Interviewer: What is the target here?

Designer: It is a cupin domain-containing protein from Alphaproteobacteria; cupins are known for their compact beta-barrel fold. The sequence may be one domain of a longer protein.

Target sequence: MKKISVPDRLSGIDPTGPDILGQFAVSGSAMVGLVHIPAGSTDHFWERHGDGDEILYVLEGRACFTALSEDGSPTVKDAAPGDLLILARNEAHQAHIQKDLRLIFITPQEGNEAWTDDPSVTPRH

Interviewer: And the binder is an antibody Fv, a paired heavy-chain and light-chain variable domain. I'll count residues sequentially along each chain.

Starting design: VH: EVQLQQSGAELVRPGASVKLSCKASGYNFLLSKVHWVKQTPVHGLEWIGAIFLVVDYTVYNQKFKGKATLTADISSTTAYMELRSLTSEDSAVYFCISYAADKRAAYWGQGTTLTVSS VL: DIVMTQSPSSLAVSAGEKVTLSCKSSQSVYSFIYGADLLAWYQQKPGLSPTLLIYWASTRYSGVPDRFTGSGSGTDFTLTITSVQAEDLAVYYCKQSFIGTTFGGGTKLEIK

Backbone model:
């Protein structure tokens, strides 16, 4: 999982060329959308994207994202307005939302998995 | 084998503090989150708060802010709840609940009975 | 915060009778992320920890007898036990998991 402060990168941007924030790969199509996620509403929700990377751009709110490497080692990034997150293909991740989160998402359309650590909130198929 | 073992019953005087423990084994404690719940005949189950271990973040029910403090020791795989300024209103059974990411499951402790009496 | 209100607070019935327990939330508990109403029912037998009966308002957890039926959506939810058995002596709690975690006050079921 990568976190990039867009405002910080903008403050140093050179008009002679673009600042490449990262590379993004998807097998097939991706959805581009807007979402409002209430605080405390995803604390049990885990997901991964088998067909590609996910980009999240935080417009409003505050959240901590946890992503797991293949060996299960966690990485934690605190996300605030202006932060861009790149969640790699197959990287399992969870969000703990502290303030209602409004974001742009770019997510692979297919190959997505979700699960929970609370059987009382198990995702539908 | 997953186990979530709570500390034994407590009998304490008003005005004291108590620290209850919840010892975990058999799953990845760091990737878990531990919730605490109060149970009384009058109010039933009341959610106190949770500690999210990997992000080191604690959230409280507003009713229990200032009463309860949630901590954890990763090395001993133990979660703690301290209750301060005890009154008879704090007499209850307290449960810990651990949500284990690697098990995709929730586990309840057996409960700890706290009695606050003169 | 979402407030969960259960009724009745207690009831006593004879074995074989049908009972209906109510749970109401102060706001919708539907999550588009999970694709469901995040309303669960728990059973707590005397001296034991609570156990999950129903999730997504109406889905029985594994091993739960068919006599337990959850229904409702949005803010109004019901647990129905169609033929109460002696072993159903318990306190029944609803729980919302949409925004944080909130339990109802519980309903005590006694068997005459």
């Amino acid at each position: 999982m990568k976190k990039i402060s867009v405002p910080d990168r903008l403050s140093g941007i050179d008009p002679t060329g673009p600042d490449i924030l990262g590379q993004f790969a998807v097998s097939g199509s991706a959805m581009v959308g807007l979402v409002h996620i209430p605080a405390g509403s995803t604390d049990h929700f885990w997901e991964r994207h088998g067909d590609g990377d996910e980009i999240l751009y935080v417009l409003e709110g505050r959240a901590c994202f946890t992503a797991l490497s293949e060996d299960g080692s966690p990485t934690v990034k605190d996300a605030a307005p202006g932060d861009l997150l790149i969640l790699a293909r197959n990287e399992a991740h969870q969000a703990h939302i502290q303030k209602d989160l409004r974001l742009i998402f770019i997510t692979p359309q297919e190959g997505n998995e979700a699960w929970t650590d609370d059987p009382s909130v198990t995702p539908r198929h | 084998e997953v186990q979530l073992q709570q500390s034994g019953a407590e009998l304490v005087r008003p005005g004291a503090s108590v620290k209850l423990s919840c010892k975990a084994s058999g799953y990845n404690f760091l990737l878990s989150k531990v919730h605490w719940v109060k149970q009384t005949p009058v109010h039933g189950l009341e959610w106190i708060g949770a500690i999210f271990l990997v992000v080191d973040y604690t959230v409280y029910n507003q009713k229990f802010k200032g009463k309860a403090t949630l901590t954890a020791d990763i090395s001993s795989t133990t979660a703690y709840m301290e209750l301060r300024s005890l009154t008879s209103e704090d007499s209850a059974v307290y449960f810990c609940i651990s949500y284990a990411a690697d098990k995709r499951a929730a586990y309840w402790g057996q409960g700890t009975t706290l009695t606050v009496s003169s | 915060d979402i407030v969960m209100t259960q009724s009745p607070s207690s009831l006593a019935v004879s074995a074989g009778e049908k009972v209906t327990l109510s749970c109401k939330s102060s706001q919708s508990v539907y999550s588009f992320i999970y694709g469901a109403d995040l309303l669960a029912w728990y059973q707590q037998k005397p001296g034991l920890s609570p156990t999950l009966l129903i999730y997504w308002a109406s889905t029985r957890y594994s091993g739960v007898p068919d006599r337990f039926t959850g229904s409702g959506s949005g803010t109004d939810f019901t647990l129905t036990i169609t033929s109460v058995q002696a072993e159903d002596l318990a306190v029944y709690y609803c729980k919302q998991s949409f925004i944080g975690t909130t339990f109802g006050g519980g309903t005590k079921l006694e068997i005459k």

Where does it sit on the target?

Designer: On a face made of strands and the loops beside them. Target Leu68, Pro74, Cys64 and Val76 offer a greasy patch to the heavy chain. Around it are aromatic residues such as Phe45, Trp46 and Trp115, and acidic ones: Asp43, Asp117 and Asp118. The loops at 38–44 and 117–123 mostly face the light chain. Structures and binding verdicts alike come from computation here, with no laboratory measurement behind them.

Interviewer: Take the first mutant: heavy-chain Y99H with light-chain I99M. What do the old residues do?

Designer: Heavy-chain Tyr99, in CDR-H3, lies against target His44, Asp117 and Asp118. Light-chain Ile99, in CDR-L3, covers target Pro38. The mutant is inferior by the score, so the starting design remains the current lead. His99 keeps its neighbors and adds an H-bond to the backbone of Asp117, but Met99 loses Pro38 and only grazes Ala39. Next to it, light-chain Gly100 loses a backbone H-bond with Gly40. The weaker light-chain loop may be the cost, though the two changes can't be separated.

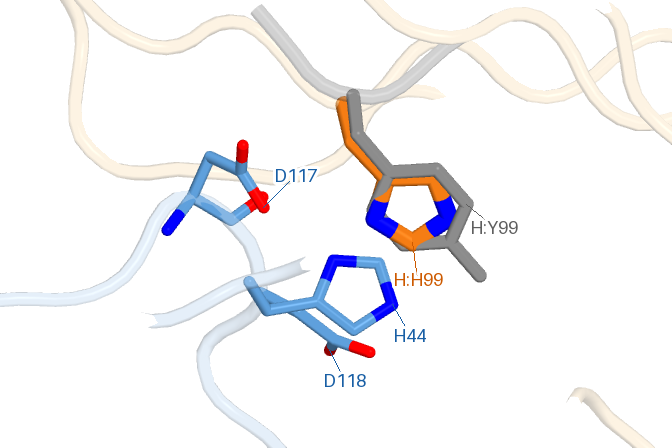
Heavy-chain Y99H near target His44, Asp117 and Asp118, with the old side chain gray, the new one orange and target residues blue. Dashes in these pictures mark polar contacts in a single prediction; some don't hold up in repeat predictions, and the text doesn't count them.

Interviewer: Next, light-chain Y61L, in CDR-L2.

Designer: Tyr61 rests on target Pro119 at the edge of the site. Predicted affinity is essentially unchanged, and the lead stays put. Leu61 has no lasting contact with the target, so the tyrosine's touch on Pro119 probably contributes little.

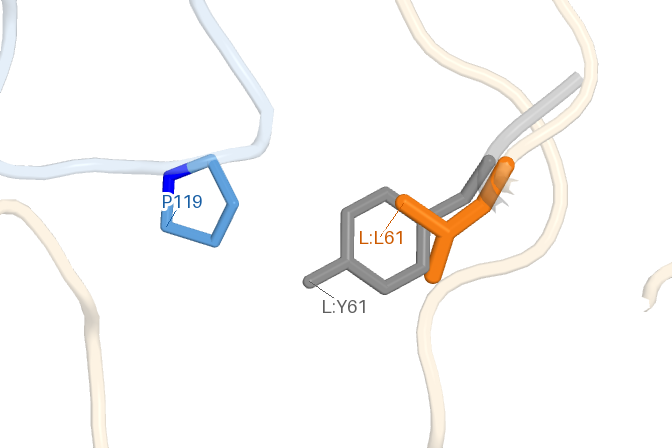
Light-chain Y61L beside target Pro119.

Interviewer: Then heavy-chain V55T, in CDR-H2?

Designer: Val55 sits against target Cys64 and Val76, in the greasy patch. The calculation rates the mutant about level with the lead, which is kept. Thr55 holds the same two contacts. It is close to valine in size, which may be why the added hydroxyl makes so little difference.

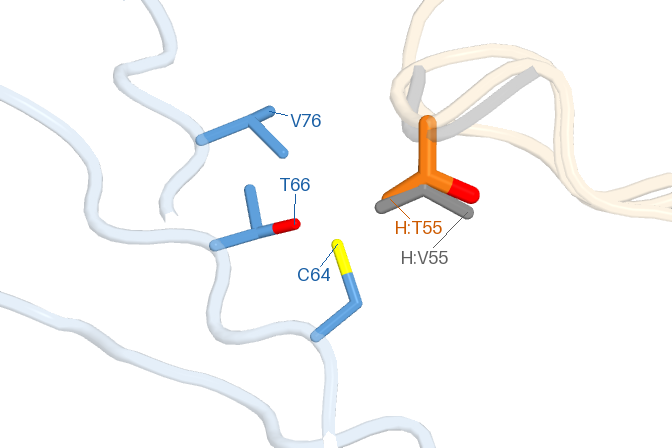
Heavy-chain V55T near target Cys64, Thr66 and Val76.

Interviewer: What about heavy-chain A106S, in CDR-H3?

Designer: Ala106 is only marginally in contact with target Asp117 and Pro119. The change is neutral by the score, and nothing is carried forward. Ser106 stays just as peripheral, now also skimming Asp118. A small side chain swapped for another small one at a loose contact would be expected to matter little.

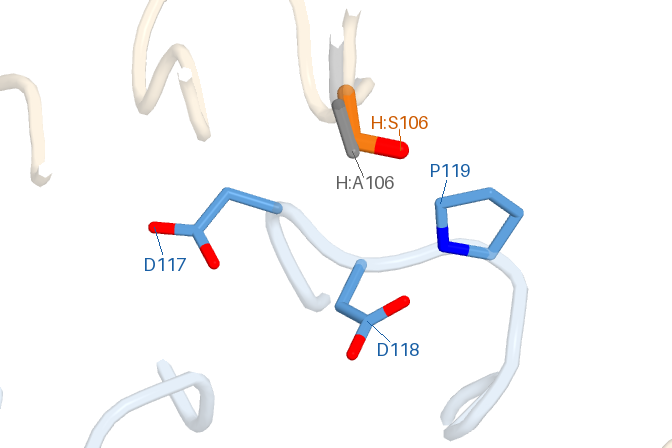
Heavy-chain A106S near target Asp117, Asp118 and Pro119.

Interviewer: The next mutant pairs heavy-chain F52Y with heavy-chain A106F.

Designer: Phe52, in CDR-H2, lies against target Asp43 and His96, while Ala106 still skims Asp117 and Pro119. This pair is strongly disfavored by the calculation, and the lead survives. The mutant has no reliably predicted placement, so there are no new contacts to read. Added bulk at one or both positions may not fit, but the pair doesn't show which.

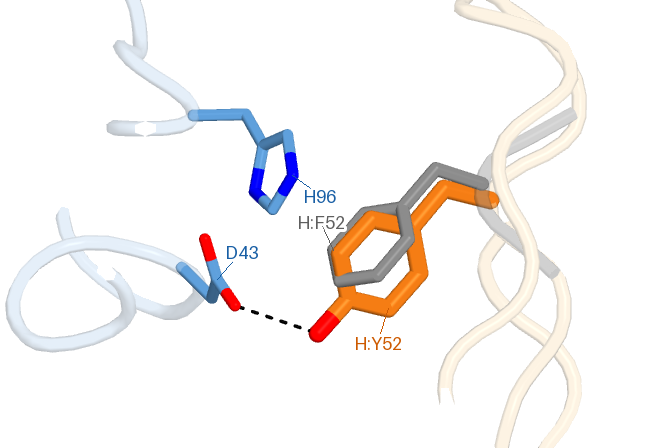
Heavy-chain F52Y near target Asp43 and His96.

Interviewer: Now heavy-chain L31V together with light-chain Y34F.

Designer: Heavy-chain Leu31, in CDR-H1, covers target Leu68 and Pro74. Light-chain Tyr34, in CDR-L1, touches Phe45, Thr116 and Val121 and makes an H-bond to the backbone of Phe45. Together the changes are expected to reduce affinity, so neither is kept. Val31 retains both its contacts. Phe34 has no hydroxyl and loses the H-bond to Phe45, though it now reaches Pro123 and its backbone pairs with that of Arg124. The lost H-bond is a plausible cause, but a share from the shorter Val31 can't be excluded.

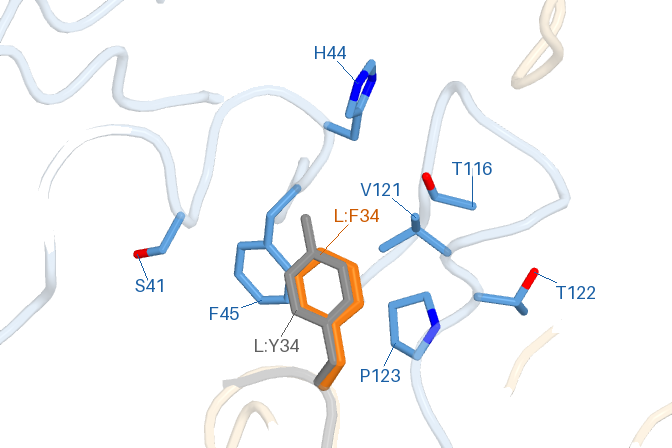
Light-chain Y34F among target residues including His44, Phe45, Thr116 and Val121.

Interviewer: And heavy-chain Y57N with heavy-chain R104I?

Designer: Tyr57, in CDR-H2, lies over target His96 and Gln98; Arg104, in CDR-H3, lies against Trp115. Predicted affinity decreases sharply, and the lead is unchanged. The model can't settle on a placement for this mutant. One change removes an aromatic ring and the other a positive charge; either loss could hurt, and nothing here tells them apart.

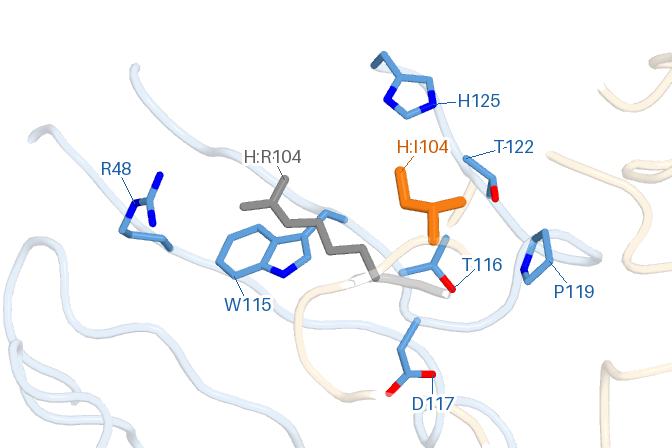
Heavy-chain R104I near target Trp115, Thr116 and Asp117.

Interviewer: Heavy-chain L31R comes next, on its own.

Designer: That is the leucine on target Leu68 and Pro74. The mutant is far inferior by the score and is dropped. Its predicted placement is too uncertain to give contacts. A likely reason is that a charged side chain is a poor match for such a greasy spot.

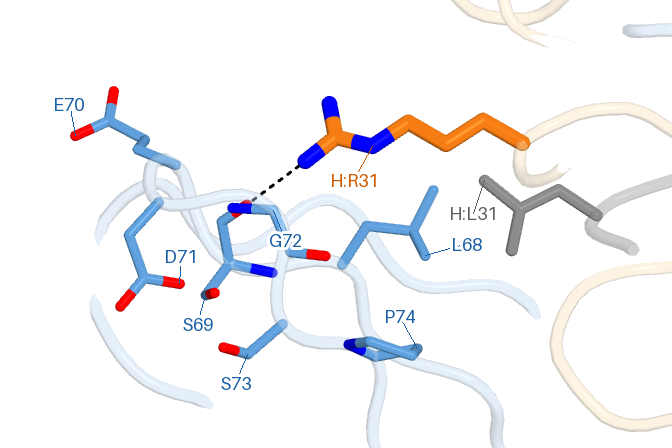
Heavy-chain L31R near target Leu68, Gly72 and Pro74.

Interviewer: Light-chain Y55H, in the framework beside CDR-L2?

Designer: Tyr55 touches target Ser120. The change is favored by the calculation, and this mutant becomes the current lead. His55 keeps Ser120 and adds an H-bond to the backbone of Pro119. Heavy-chain Ala106 also settles more firmly on Pro119. The new H-bond is the simplest explanation for the gain.

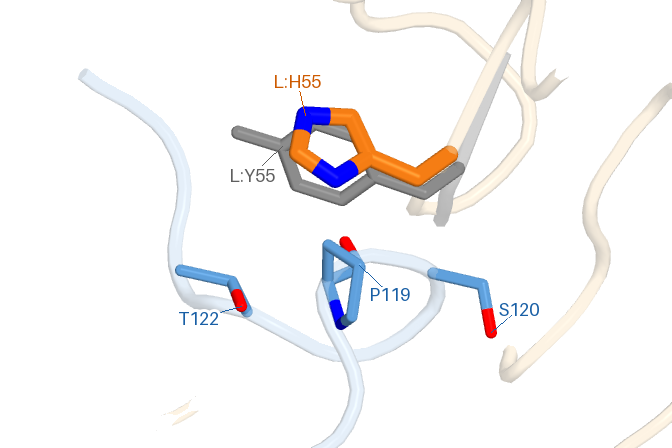
Light-chain Y55H near target Pro119, Ser120 and Thr122.

Interviewer: With His55 in place, what about heavy-chain A101K, in CDR-H3?

Designer: Ala101 sits against target Trp46. Here predicted affinity falls by a wide margin, and the His55 design is still the lead. The mutant isn't placed with any certainty. Lysine is much longer than alanine and carries a charge, so it probably doesn't suit the space by Trp46.

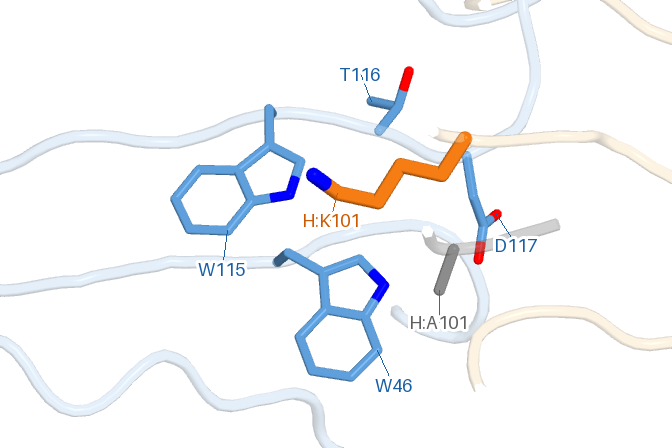
Heavy-chain A101K laid onto the earlier design's pose, near target Trp46, Trp115, Thr116 and Asp117.

Interviewer: Then light-chain G100Y, in CDR-L3.

Designer: Gly100 has no side chain to offer and only skims target Gly40. The mutant is superior by the score and takes over as the current lead, carrying His55 with it. Tyr100 covers Ala39 and Gly40, and its backbone forms an H-bond with the backbone of Gly40. The extra aromatic surface over this small-residue stretch likely helps.

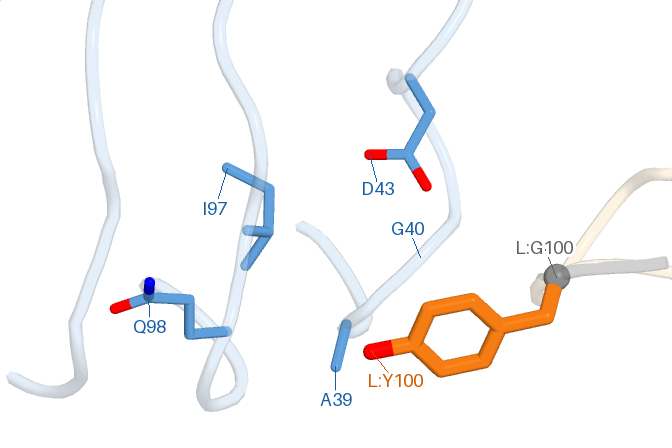
Light-chain G100Y near target Ala39, Gly40 and Asp43.

Interviewer: Heavy-chain A106Y with light-chain I99L?

Designer: In this lead, Ala106 grazes target Asp117 and Pro119, and light-chain Ile99 covers Pro38. The pair is heavily disfavored by the calculation, and the lead holds. Neither new residue has a trustworthy position. Leucine is about the size of isoleucine, so the bulky Tyr106 is the likelier problem, but the changes aren't tested apart.

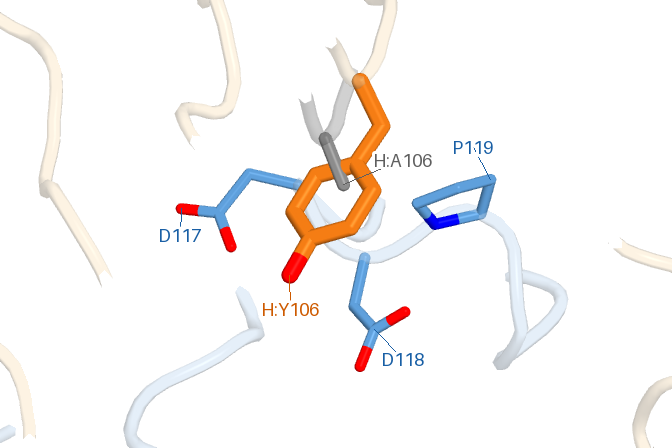
Heavy-chain A106Y near target Asp117, Asp118 and Pro119.

Interviewer: Back to light-chain position 100, with Y100P.

Designer: Tyr100 is the residue on target Ala39 and Gly40, with the backbone H-bond to Gly40. Replacing it is expected to reduce affinity greatly, so Tyr100 stays. Pro100 keeps no stable contact. Neighboring Ile99 shifts from Pro38 to Gly40 and Asp43, and light-chain Lys95 loses its salt bridge with Asp118. Proline is rigid and has no aromatic ring, which may disturb the whole loop.

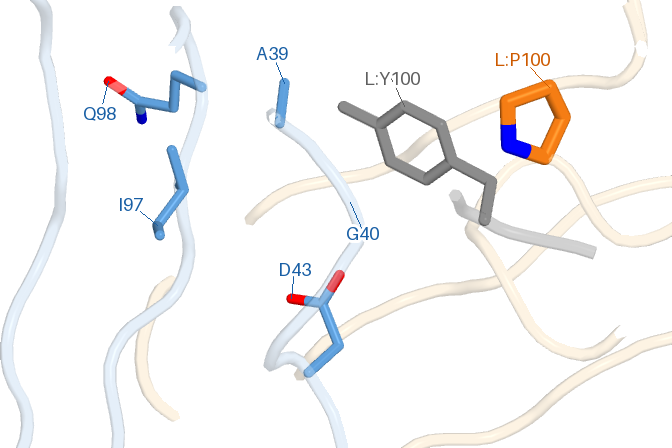
Light-chain Y100P near target Ala39, Gly40 and Asp43.

Interviewer: Now heavy-chain V55I with heavy-chain A105N.

Designer: Val55 touches target Cys64, Val76 and, in this lead, His96. Ala105, in CDR-H3, is at the margin near Asp117 and Pro119. Predicted affinity increases, and both changes join the current lead. Yet Ile55 and Asn105 list the same neighbors as before; the one gain is elsewhere, a light-chain Tyr34 H-bond to the backbone of His44. Isoleucine's slightly larger greasy surface may help, but the contacts don't settle it, and the credit can't be divided.

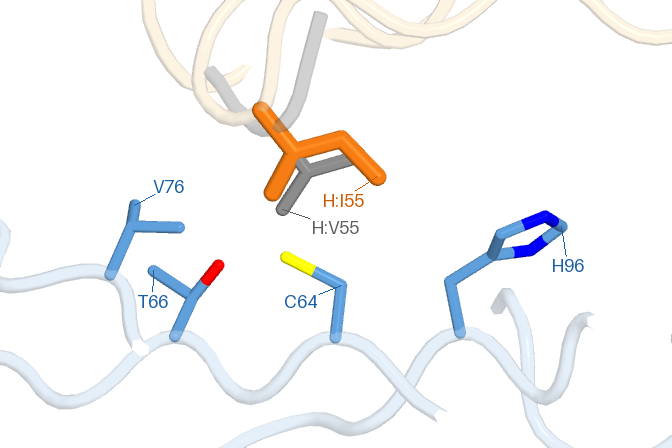
Heavy-chain V55I near target Cys64, Thr66, Val76 and His96.

Interviewer: Heavy-chain A100T, also in CDR-H3?

Designer: Ala100 has only a faint contact with target Asp117. The score hardly moves, and the lead keeps its alanine. Thr100 is just as distant, so there is little for the new side chain to change.

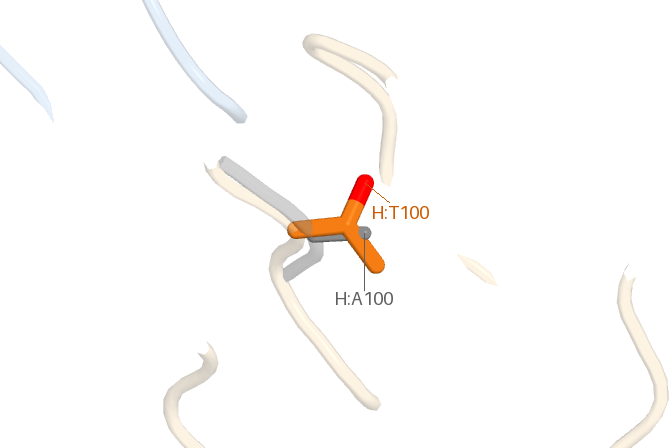
Heavy-chain A100T, with no target residue close enough to be drawn.

Interviewer: And heavy-chain A101V, at the alanine by Trp46?

Designer: Ala101 still rests on target Trp46. The two versions come out nearly equal in predicted affinity, so the lead is not replaced. Val101 keeps Trp46 and also meets Asp117. Apparently a modest, uncharged increase in size is tolerated here without paying off.

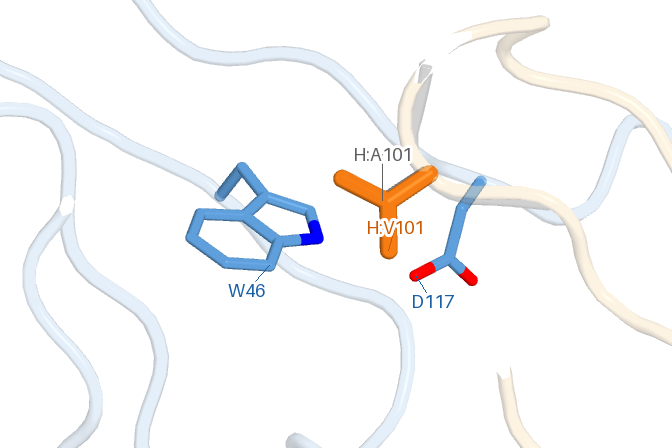
Heavy-chain A101V near target Trp46 and Asp117.

Interviewer: Heavy-chain L31Q?

Designer: Leu31 is again on target Leu68 and Pro74. The mutant is disfavored by the calculation, and the lead keeps its leucine. Gln31 still touches Leu68 and gains an H-bond to the backbone of Gly72, but loses Pro74. The polar side chain probably gives up more greasy contact than the H-bond repays.

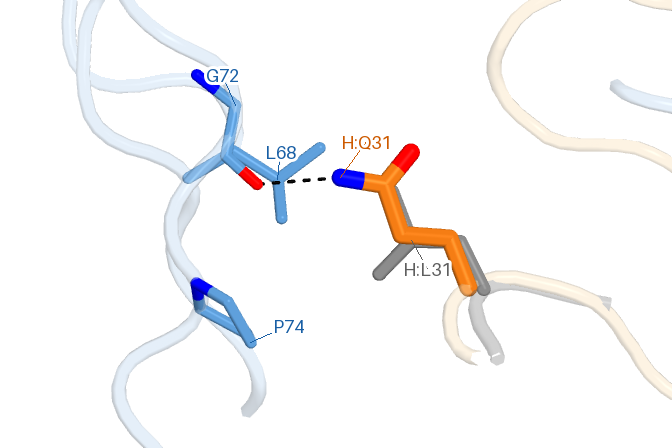
Heavy-chain L31Q near target Leu68, Gly72 and Pro74.

Interviewer: Which design stands as the best, then?

Designer: The one carrying light-chain Y55H and G100Y with heavy-chain V55I and A105N. It is far superior to the start by the score, and its interface is predicted with confidence. Whether it really binds is unknown.

Best design: VH: EVQLQQSGAELVRPGASVKLSCKASGYNFLLSKVHWVKQTPVHGLEWIGAIFLVIDYTVYNQKFKGKATLTADISSTTAYMELRSLTSEDSAVYFCISYAADKRNAYWGQGTTLTVSS VL: DIVMTQSPSSLAVSAGEKVTLSCKSSQSVYSFIYGADLLAWYQQKPGLSPTLLIHWASTRYSGVPDRFTGSGSGTDFTLTITSVQAEDLAVYYCKQSFIYTTFGGGTKLEIK

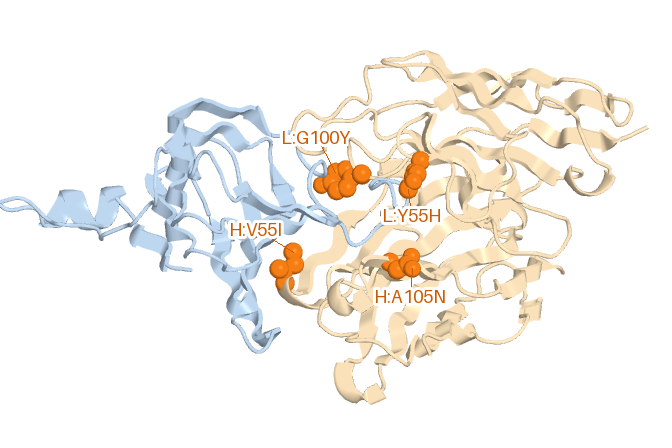
The whole final complex, with the target pale blue, the binder pale orange and the side chains that differ from the start as orange spheres.

Interviewer: So what does this target want from a binder?

Designer: The predictions favor a greasy side chain at heavy-chain position 31, over target Leu68 and Pro74. Leucine is the best seen: glutamine is worse and arginine far worse, while valine is tested only alongside another change. Heavy-chain position 55, over Cys64 and Val76, accepts valine or threonine about equally; isoleucine appears in a better design, but arrives with Asn105.

At heavy-chain position 101, by Trp46, the advice is to stay small and uncharged: alanine and valine score alike, and lysine does badly. At 106, alanine and serine are equivalent, while phenylalanine and tyrosine appear only in pairs that fail badly, so bulk there is a suspect, not a proven fault.

On the light chain, an aromatic residue at 100 suits Ala39 and Gly40, and proline there is to be avoided. Histidine at 55 is favored, with its H-bond to the Pro119 backbone. Tyrosine at 34 looks worth keeping for its backbone H-bonds, though its loss is tested only in a pair. Position 61 seems free to vary, at least to leucine.

The acidic loops call for positive charge: heavy-chain Lys33 forms a salt bridge with Asp117, and light-chain Lys95 with Asp118. No mutant changes either lysine, so that lesson rests on the modelled contacts alone.